How do you grip a protein surface that is greasy in some places and charged in others? The site in question, on bacterial ribonuclease HII, is built from helices, a strand and nearby loops. It offers phenylalanine, valine and methionine side chains alongside lysines, an arginine and glutamates. A binder has to cover the nonpolar parts without leaving charged groups stranded, cut off from water and lacking a partner.

Our binder is a nanobody of 112 residues. Each mutant is compared with the baseline, the best design so far. All the structures and binding changes here come from a computational model, and none was observed in an experiment.

The target sequence: MNNKNKQHKHNCKFIVGIDEAGRGPLAGPVCVGAVGTKLKNKDEKLKILEGIKDSKKLSAKKREEWFKVLRENPEFECHHIFVSNEAIDKFGIRKAVIFGAEKVLEKFSRQPDLVLLDGSLYAPGKYNQETIIKGDEKIPLIAAGSIVAKVSRDRVMINMHQKYPEYCFNEHKGYGTKKHFEKIIKHGFCEIHRKTFCGSVVSLAKNG

The starting nanobody: EVQLVESGGGLVQAGGSLRLSCVASGITLSSYYTAWYRQPPGNERDWVATIEGGRTDYADSVKGRFTVSRDNAKNTLYLQMNSLEPEDTATYYCWDMQEQIWGQGTLVTVSS

Predicted structure:
């Protein structure tokens, strides 16, 4: 047991799981979240992550509980990067998320031996990497990254509600809900709206 | 470790001025969004002022009286508060979006 645990840690690879939150909203930043840990290989299953699920499948309370586990356990290294609505408008959402993935990887204390990314994300070519369709459902470390991204972004949107209370960002987190559209029609856009995402809402406001 | 430390609060008479400071360590305040918030006694935290890049913005209740600025060389966010009113009494906090952290707060009490 003790020799096996020592050998595991010395012979491990540093593997990072990455996901984003906030690709679709009409307002606010996108967030790229990343969690790194030492594993024997990409298929190793950690007991501490047992039951972890994609952030969208967890209650807000459960996401906060997992976030605390990830941040407080010294075997995990957690980072996130926000990319602004202005950068999203200027460069497009795809480039913004890829930029976020690059920047979040630069925050790690060492270059990862392997980077596991969700969906259509990719890292710079210098990284050994795999992009996994529905990776946040299949790979616990990617699910961990999704939780870091979602919790971090939701907190930003709650704080933005204090600055822009008329839009109810604390509820819809900037997503294109009926309530969000109604508030845009009534109040117009604020500084954190992604103008390039809001074309259909602009058409409705002009016609209504 | 990442920290924001507010200072400069105190007791001041209505009509007076104070300058609050928020010193950052472990991060660079040149991030694209930093802000001042305040929490009046028994109330929720309210937004006061934002600096984002070179742009500033203010809550209606403080426009013309408060000025937010940032000294990148000193890694410090400032809030100059003039023409203070009893309604400005609150604990003042700075907040950094990138690191998702709050300072400890500095109490401002405005007496009439």
């Amino acid at each position: 047991m003790n020799n096996k645990n020592k050998q595991h840690k010395h012979n491990c690879k540093f593997i990072v799981g990455i996901d984003e939150a906030g690709r679709g909203p009409l307002a606010g930043p996108v967030c790229v979240g990343a969690v790194g840990t030492k594993l024997k290989n990409k298929d190793e299953k950690l007991k501490i992550l047992e039951g972890i699920k994609d952030s969208k499948k967890l209650s807000a309370k459960k996401r906060e509980e997992w976030f605390k586990v990830l941040r407080e356990n010294p075997e995990f290294e957690c980072h996130h990067i926000f990319v602004s609505n202005e950068a999203i408008d200027k460069f497009g959402i795809r480039k913004a998320v890829i930029f976020g993935a690059e920047k979040v990887l630069e925050k790690f204390s060492r270059q990862p031996d392997l980077v596991l990314l969700d969906g259509s994300l990719y890292a710079p070519g210098k990284y050994n990497q795999e992009t996994i369709i529905k990776g946040d459902e299949k790979i616990p470390l990617i699910a961990a990254g999704s939780i870091v991204a979602k919790v971090s972004r939701d907190r930003v949107m709650i704080n933005m509600h204090q600055k822009y209370p008329e839009y109810c960002f604390n509820e819809h987190k900037g997503y294109g809900t009926k309530k969000h559209f109604e508030k845009i029609i009534k109040h117009g856009f604020c500084e954190i709206h992604r103008k390039t995402f809001c074309g259909s809402v602009v058409s409705l406001a002009k016609n209504g | 470790e990442v920290q924001l430390v507010e200072s400069g609060g105190g007791l001041v008479q209505a009509g007076g001025s104070l300058r609050l400071s928020c010193v950052a360590s472990g991060i660079t305040l040149s991030s694209y969004y930093t802000a001042w918030y305040r929490q009046p006694p028994g109330n929720e935290r309210d937004w006061v002022a934002t600096i984002e890049g070179g742009r500033t913005d203010y809550a209606d209740s403080v426009k013309g009286r408060f000025t937010v600025s940032r000294d990148n060389a000193k890694n410090t966010l400032y809030l100059q508060m003039n023409s203070l009113e009893p309604e400005d009494t609150a604990t003042y906090y700075c907040w950094d979006m990138q690191e998702q952290i709050w300072g400890q707060g500095t109490l401002v009490t405005v007496s009439s």

Residues are numbered sequentially along each chain, not by an antibody scheme.

We begin in the nanobody's CDR3 loop, with methionine 97 to tyrosine. The methionine rests against the target's Pro29 and Val156. The mutation is predicted to be deleterious, and the starting design remains the baseline. The model cannot place the mutant with confidence, so there are no new contacts to inspect. A rigid ring may fit poorly where a flexible chain lay.

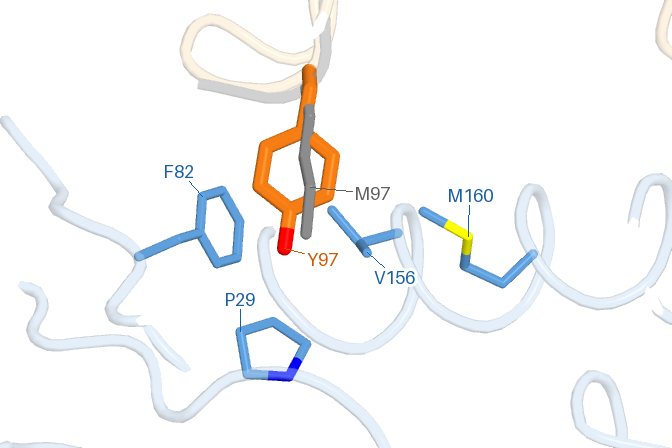
Methionine 97 to tyrosine, with the old side chain in gray, the new one in orange, and the target's Pro29, Phe82, Val156 and Met160 in blue. Throughout, dashed lines are the polar contacts of just the one model drawn; some don't hold up in repeat predictions, and the text doesn't count them.

In CDR1 comes tyrosine 32 to isoleucine, replacing a ring that lies against the target's Phe82 and Ser84. The calculation disfavors this mutant, and it is set aside. Its binding arrangement is uncertain too, though a short, branched side chain plausibly covers this surface less well than a flat ring.

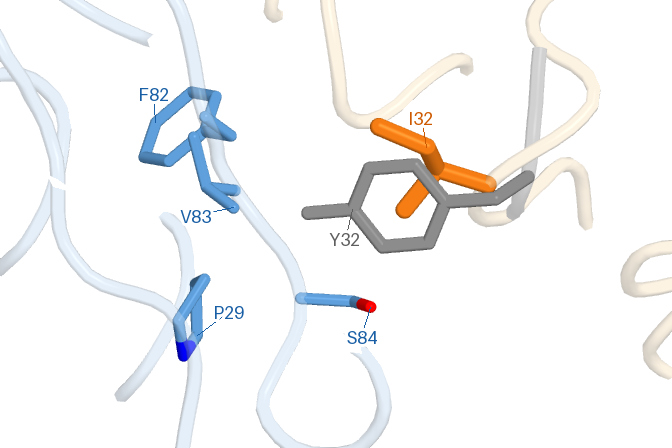
Tyrosine 32 to isoleucine, beside the target's Pro29, Phe82, Val83 and Ser84.

Two CDR3 mutations arrive together: methionine 97 to tryptophan and glutamine 98 to leucine. Met97 touches the target's Pro29 and Val156. Gln98 hydrogen bonds through its backbone to the target's His80, and both leans on Phe82 and bonds to that residue's backbone. The pair is inferior by the score and is dropped. No reliable pose emerges. Extra bulk at 97 or the loss of a polar side chain at 98 could be responsible.

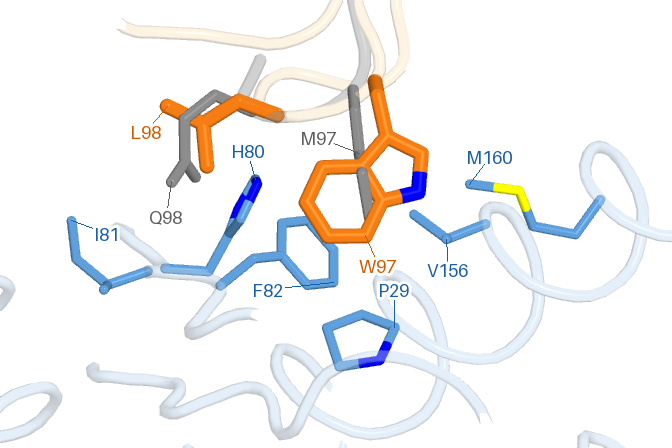
Methionine 97 to tryptophan and glutamine 98 to leucine, overlaid on the baseline's pose near the target's Pro29, His80, Phe82 and Val156.

The next mutant combines glutamate 52 to arginine in CDR2 with glutamine 100 to glutamate in CDR3. Glu52 sits close to a like charge, the target's Glu86, while Gln100 contacts the target's Phe82. The modelled interaction gets much stronger, and this becomes the baseline. Arg52 forms a salt bridge with Glu86 and a hydrogen bond with the target's Asn85. Glu100 lies against the target's Arg155 and Val156, pairing with the arginine's charge, and the binder's Trp95 now reaches the target's Met160. Replacing repulsion with attraction and adding a new ion pair both make sense, but their shares cannot be separated.

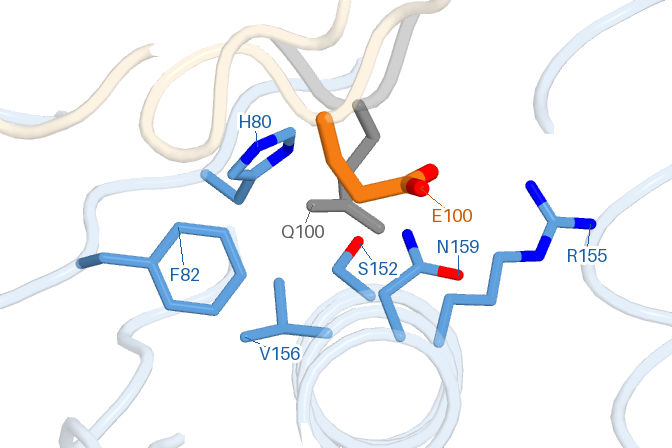
Glutamine 100 to glutamate, with target residues including Phe82, Arg155 and Val156.

Also in CDR2 is threonine 50 to aspartate. The threonine only grazes the target's Lys163. This mutation is predicted to be beneficial and joins the baseline. Asp50 makes a salt bridge with the lysine, which suggests that a carboxylate turns a marginal contact into a useful one.

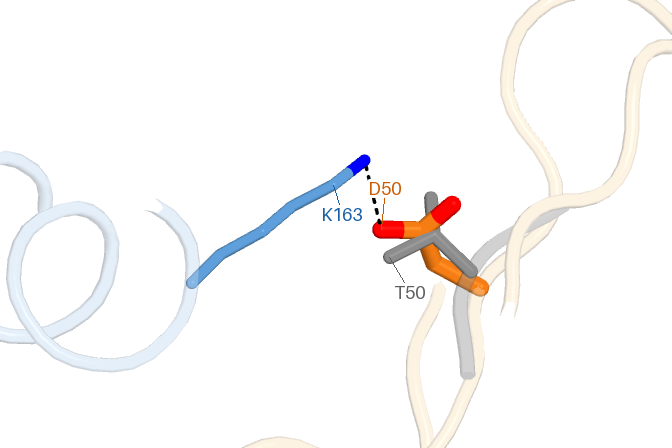
Threonine 50 to aspartate, next to the target's Lys163.

Further along that loop, glycine 53 to arginine is paired with arginine 55 to lysine. Gly53 has no lasting contact with the target, and Arg55 by now only brushes the target's Glu86. The modelled interface improves, so both mutations are carried forward. Arg53 settles against Glu86, Lys55 makes no persistent contact, and the binder's Asp57 stops packing against the target's Lys163. Position 53 may be a better place from which to approach Glu86, although neither mutation is tested alone.

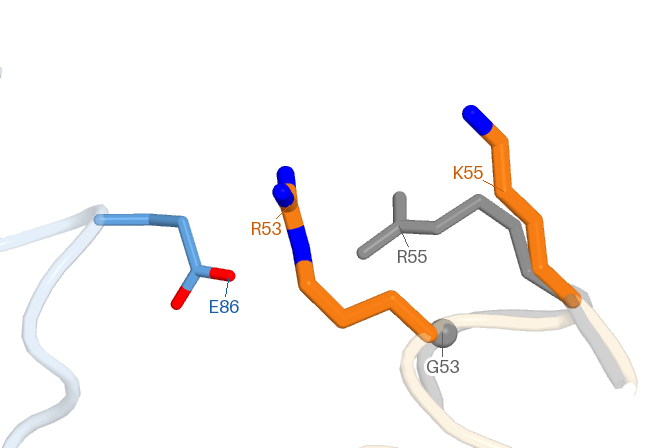
Glycine 53 to arginine and arginine 55 to lysine, near the target's Glu86.

Now take tyrosine 32 to phenylalanine together with aspartate 50 to tyrosine. Tyr32 rests on the target's Ser84, and Asp50 pairs with the target's Lys163. The calculation strongly disfavors the combination, leaving the baseline unchanged. Phe32 still touches Ser84. Tyr50 packs against Lys163 and hydrogen bonds to the target's Glu191, and the binder's Asp57 regains its packing on the lysine. The lost salt bridge at 50 is the obvious suspect, but the missing hydroxyl at 32 may also count.

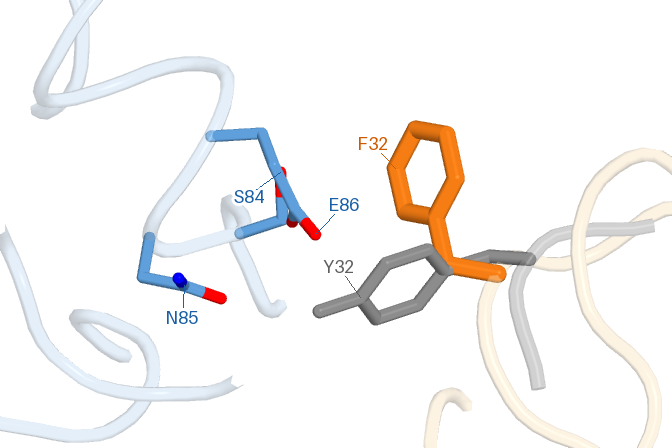
Tyrosine 32 to phenylalanine, beside the target's Ser84, Asn85 and Glu86.

Back in CDR3, the mutation is methionine 97 to aspartate. In this baseline the methionine contacts the target's Pro29, Phe82 and Val156. The modelled interaction gets much weaker, and Met97 stays. The mutant has no trustworthy pose, but burying a charge among nonpolar groups is usually costly. Together with the aromatic replacements, this suggests a spot suited to a greasy, flexible chain of moderate size.

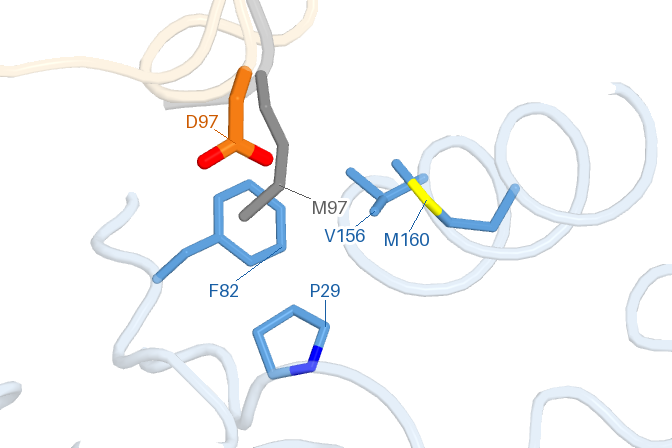
Methionine 97 to aspartate, overlaid on the baseline's pose among the target's Pro29, Phe82, Val156 and Met160.

Aspartate 57 to tyrosine changes a CDR2 residue that, like Asp50, forms a salt bridge with the target's Lys163. The mutant is far inferior by the score and is not kept. Tyr57 lies against the target's Glu191, and the binder's Tyr33 picks up a hydrogen bond to Lys163. These neutral contacts apparently cannot replace the ion pair, even with Asp50 still present.

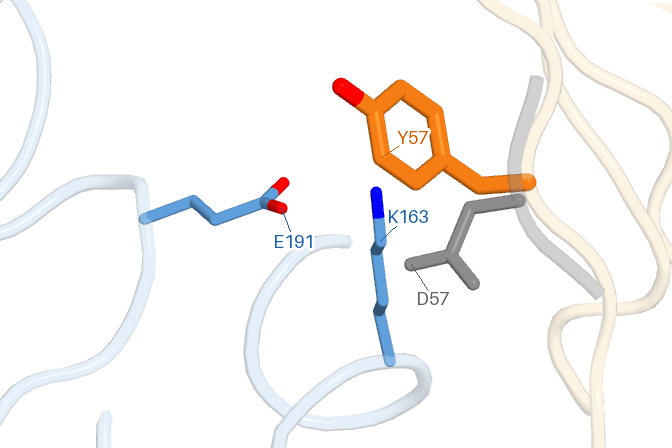
Aspartate 57 to tyrosine, with the target's Lys163 and Glu191.

Another mutant joins tyrosine 33 to glycine in CDR1 with glutamate 99 to leucine in CDR3. Tyr33 covers the target's Met160, and Glu99 forms a salt bridge with the target's Lys107. The modelled interface deteriorates sharply, and both original residues stay. The model finds no dependable placement for this mutant. Removing a ring and removing a charge partner could each hurt, and this result cannot tell them apart.

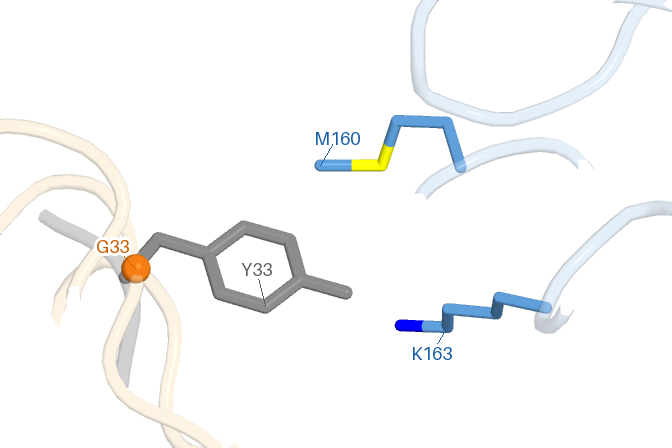
Tyrosine 33 to glycine, near the target's Met160 and Lys163.

Threonine 34 to valine alters a CDR1 residue that has no steady contact with the target. The calculation favors it, and it enters the baseline. Val34 makes no steady contact either, although the binder's Arg53 now forms a salt bridge with the target's Glu86. Valine is shaped like threonine but lacks the hydroxyl, so it might alter the nanobody's internal packing and nudge the loops. Its own contacts do not explain the gain.

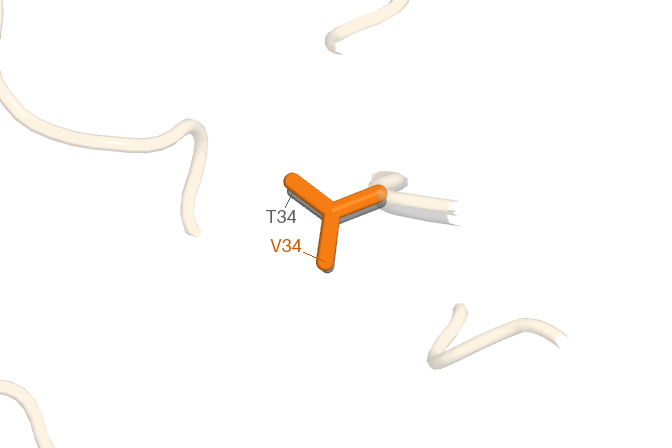
Threonine 34 to valine, with no target residue close enough to be drawn.

Aspartate 50 to threonine puts the starting residue back in place of a salt bridge partner for the target's Lys163. The reversal is predicted to be deleterious, so Asp50 is retained. Thr50 hardly reaches the lysine, and the binder's Arg52 loses its hydrogen bond to the target's Asn85, while Met97 gains contact with the target's Met160. Comparisons in both directions now point to the value of a negative charge at 50.

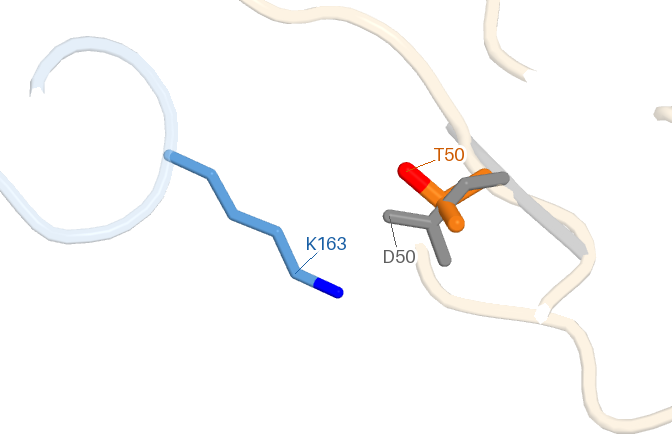
Aspartate 50 to threonine, next to the target's Lys163.

Consider tyrosine 32 to phenylalanine with arginine 52 to asparagine. In the current baseline, Tyr32 touches the target's Ser84 and hydrogen bonds to Glu86. Arg52 bridges the target's Glu86 and Glu191, lies against Glu191, and hydrogen bonds to its backbone and to Asn85. Predicted binding gets far weaker, and the pair is discarded. Phe32 rests on the target's Phe82 and Ser84 but has no hydroxyl to offer, and Asn52 makes no lasting contact. The binder's Tyr37 also stops packing on the target's Asn159. Losing the arginine's network probably matters, though both mutations take a partner from Glu86.

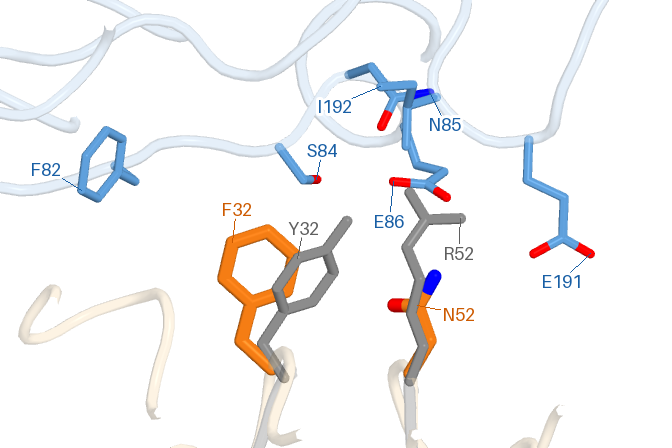
Tyrosine 32 to phenylalanine and arginine 52 to asparagine, with target residues including Phe82, Ser84, Asn85, Glu86 and Glu191.

In CDR3, glutamate 100 to tyrosine replaces a side chain that lies along the target's Arg155 and pairs with its charge. This is predicted to be strongly deleterious, and the baseline holds. With the mutant's pose in doubt, we can only infer that losing the charge, perhaps compounded by the ring's bulk, is the problem.

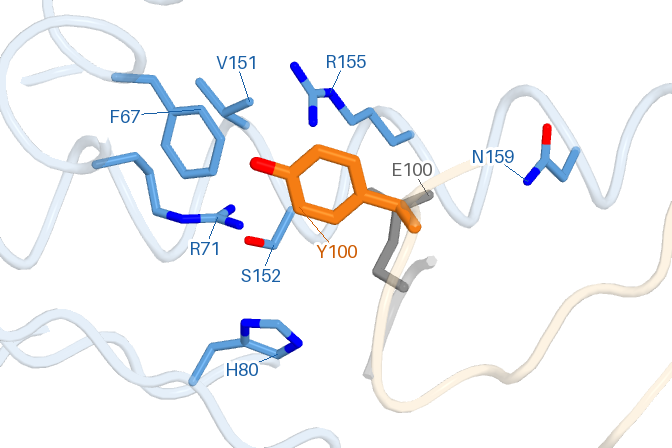
Glutamate 100 to tyrosine, overlaid on the baseline's pose near the target's His80, Ser152, Arg155 and Asn159.

Aspartate 50 to threonine returns, this time with arginine 52 to phenylalanine. Asp50 pairs with the target's Lys163, and Arg52 engages the target's Asn85, Glu86 and Glu191. By the score, the mutant is far inferior, and neither change is kept. Thr50 only skims the lysine, and Phe52 merely rests against Glu191. The binder also loses Tyr32's hydrogen bond to Glu86 and Tyr37's packing on the target's Asn159. Since Thr50 alone costs less, the additional penalty likely comes from putting an uncharged ring where arginine served the glutamates.

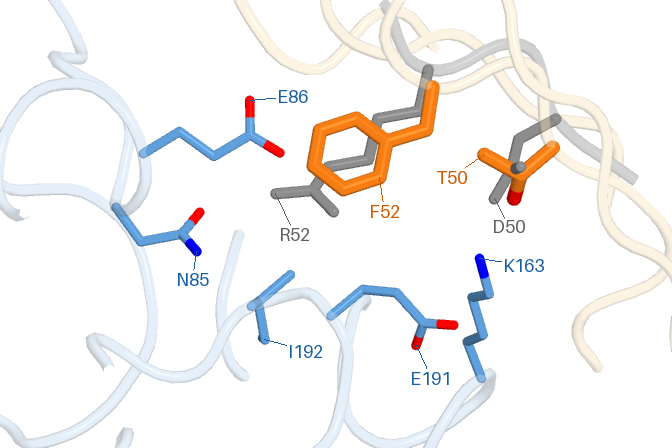
Aspartate 50 to threonine and arginine 52 to phenylalanine, with the target's Asn85, Glu86, Lys163, Glu191 and Ile192.

Glutamate 100 to glycine removes the side chain that packs and pairs with the target's Arg155. The calculation disfavors the change, so Glu100 stays. Gly100 has no steady contact, and the binder's Tyr37 again loses its packing on the target's Asn159. The penalty is smaller than for tyrosine, which would fit both mutants losing the salt bridge and only the ring adding crowding.

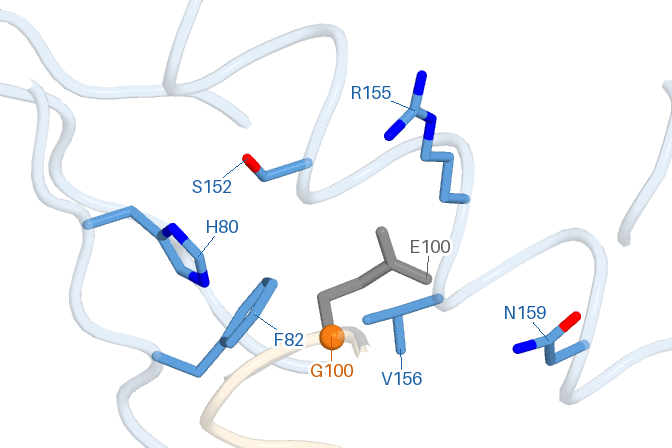
Glutamate 100 to glycine, with target residues including Arg155, Val156 and Asn159.

One residue over is glutamate 99 to leucine, now on its own, at the salt bridge with the target's Lys107. The modelled interface deteriorates greatly, and the baseline is unchanged. Leu99 just grazes the target's His80, and the nanobody shifts on the target. Its Tyr37, Arg52 and Arg53 lose their packing on the target's Asn159, Glu191 and Glu86, respectively. The salt bridge seems to help hold the whole pose. This mutation could also account for the earlier double mutant's result, leaving the importance of Tyr33 unresolved.

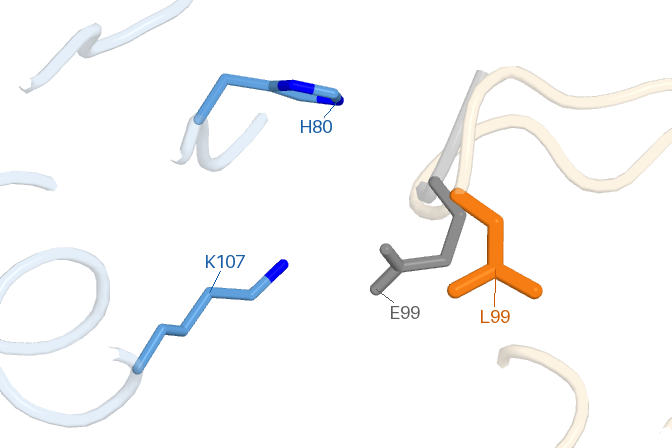
Glutamate 99 to leucine, beside the target's His80 and Lys107.

The best design overall carries six mutations: threonine 34 to valine, threonine 50 to aspartate, glutamate 52 to arginine, glycine 53 to arginine, arginine 55 to lysine and glutamine 100 to glutamate. It is far superior to the start by the score, and the model is confident about its interface.

Its sequence: EVQLVESGGGLVQAGGSLRLSCVASGITLSSYYVAWYRQPPGNERDWVADIRRGKTDYADSVKGRFTVSRDNAKNTLYLQMNSLEPEDTATYYCWDMQEEIWGQGTLVTVSS

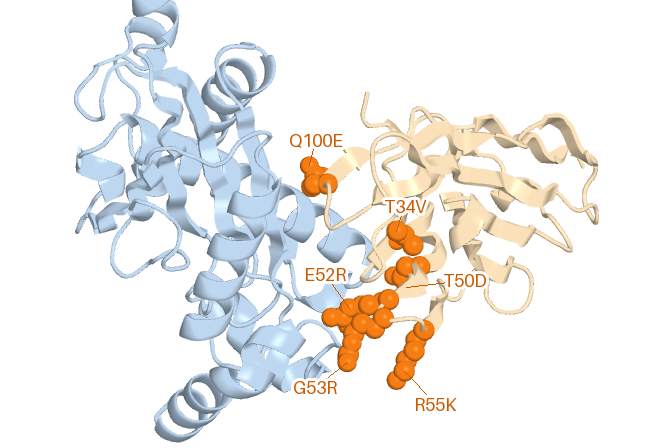
The whole final complex, with the target in pale blue, the nanobody in pale orange, and side chains that differ from the start as orange spheres.

What does this target want from a binder? Above all, the predictions favor matching its charges. That means acidic side chains at binder positions 50 and 57 for the target's Lys163, at 99 for Lys107, and at 100 for Arg155. For the target's Glu86 and Glu191 they favor arginine at 52, supported at Glu86 by the binder's Arg53 and Tyr32. Valine at 34 is favored too, seemingly for an indirect reason.

For the nonpolar patch at the target's Phe82 and Val156, the predictions prefer methionine at 97 to every replacement tried. The binder's Trp95 and Tyr33 cover the target's Met160, Gln98 hydrogen bonds along the target's strand, and the framework residues Tyr37, Trp47 and Trp102 lie along the helix bearing Asn159, Gln162 and Lys163. None of these supporting residues is mutated alone, so their roles rest on modelled contacts.

The calculations argue against an acid at 52 facing the target's Glu86, a ring or an acid at 97, and isoleucine at 32. Most consistently, they disfavor trading a salt bridge for an uncharged side chain, even one that finds new contacts of its own.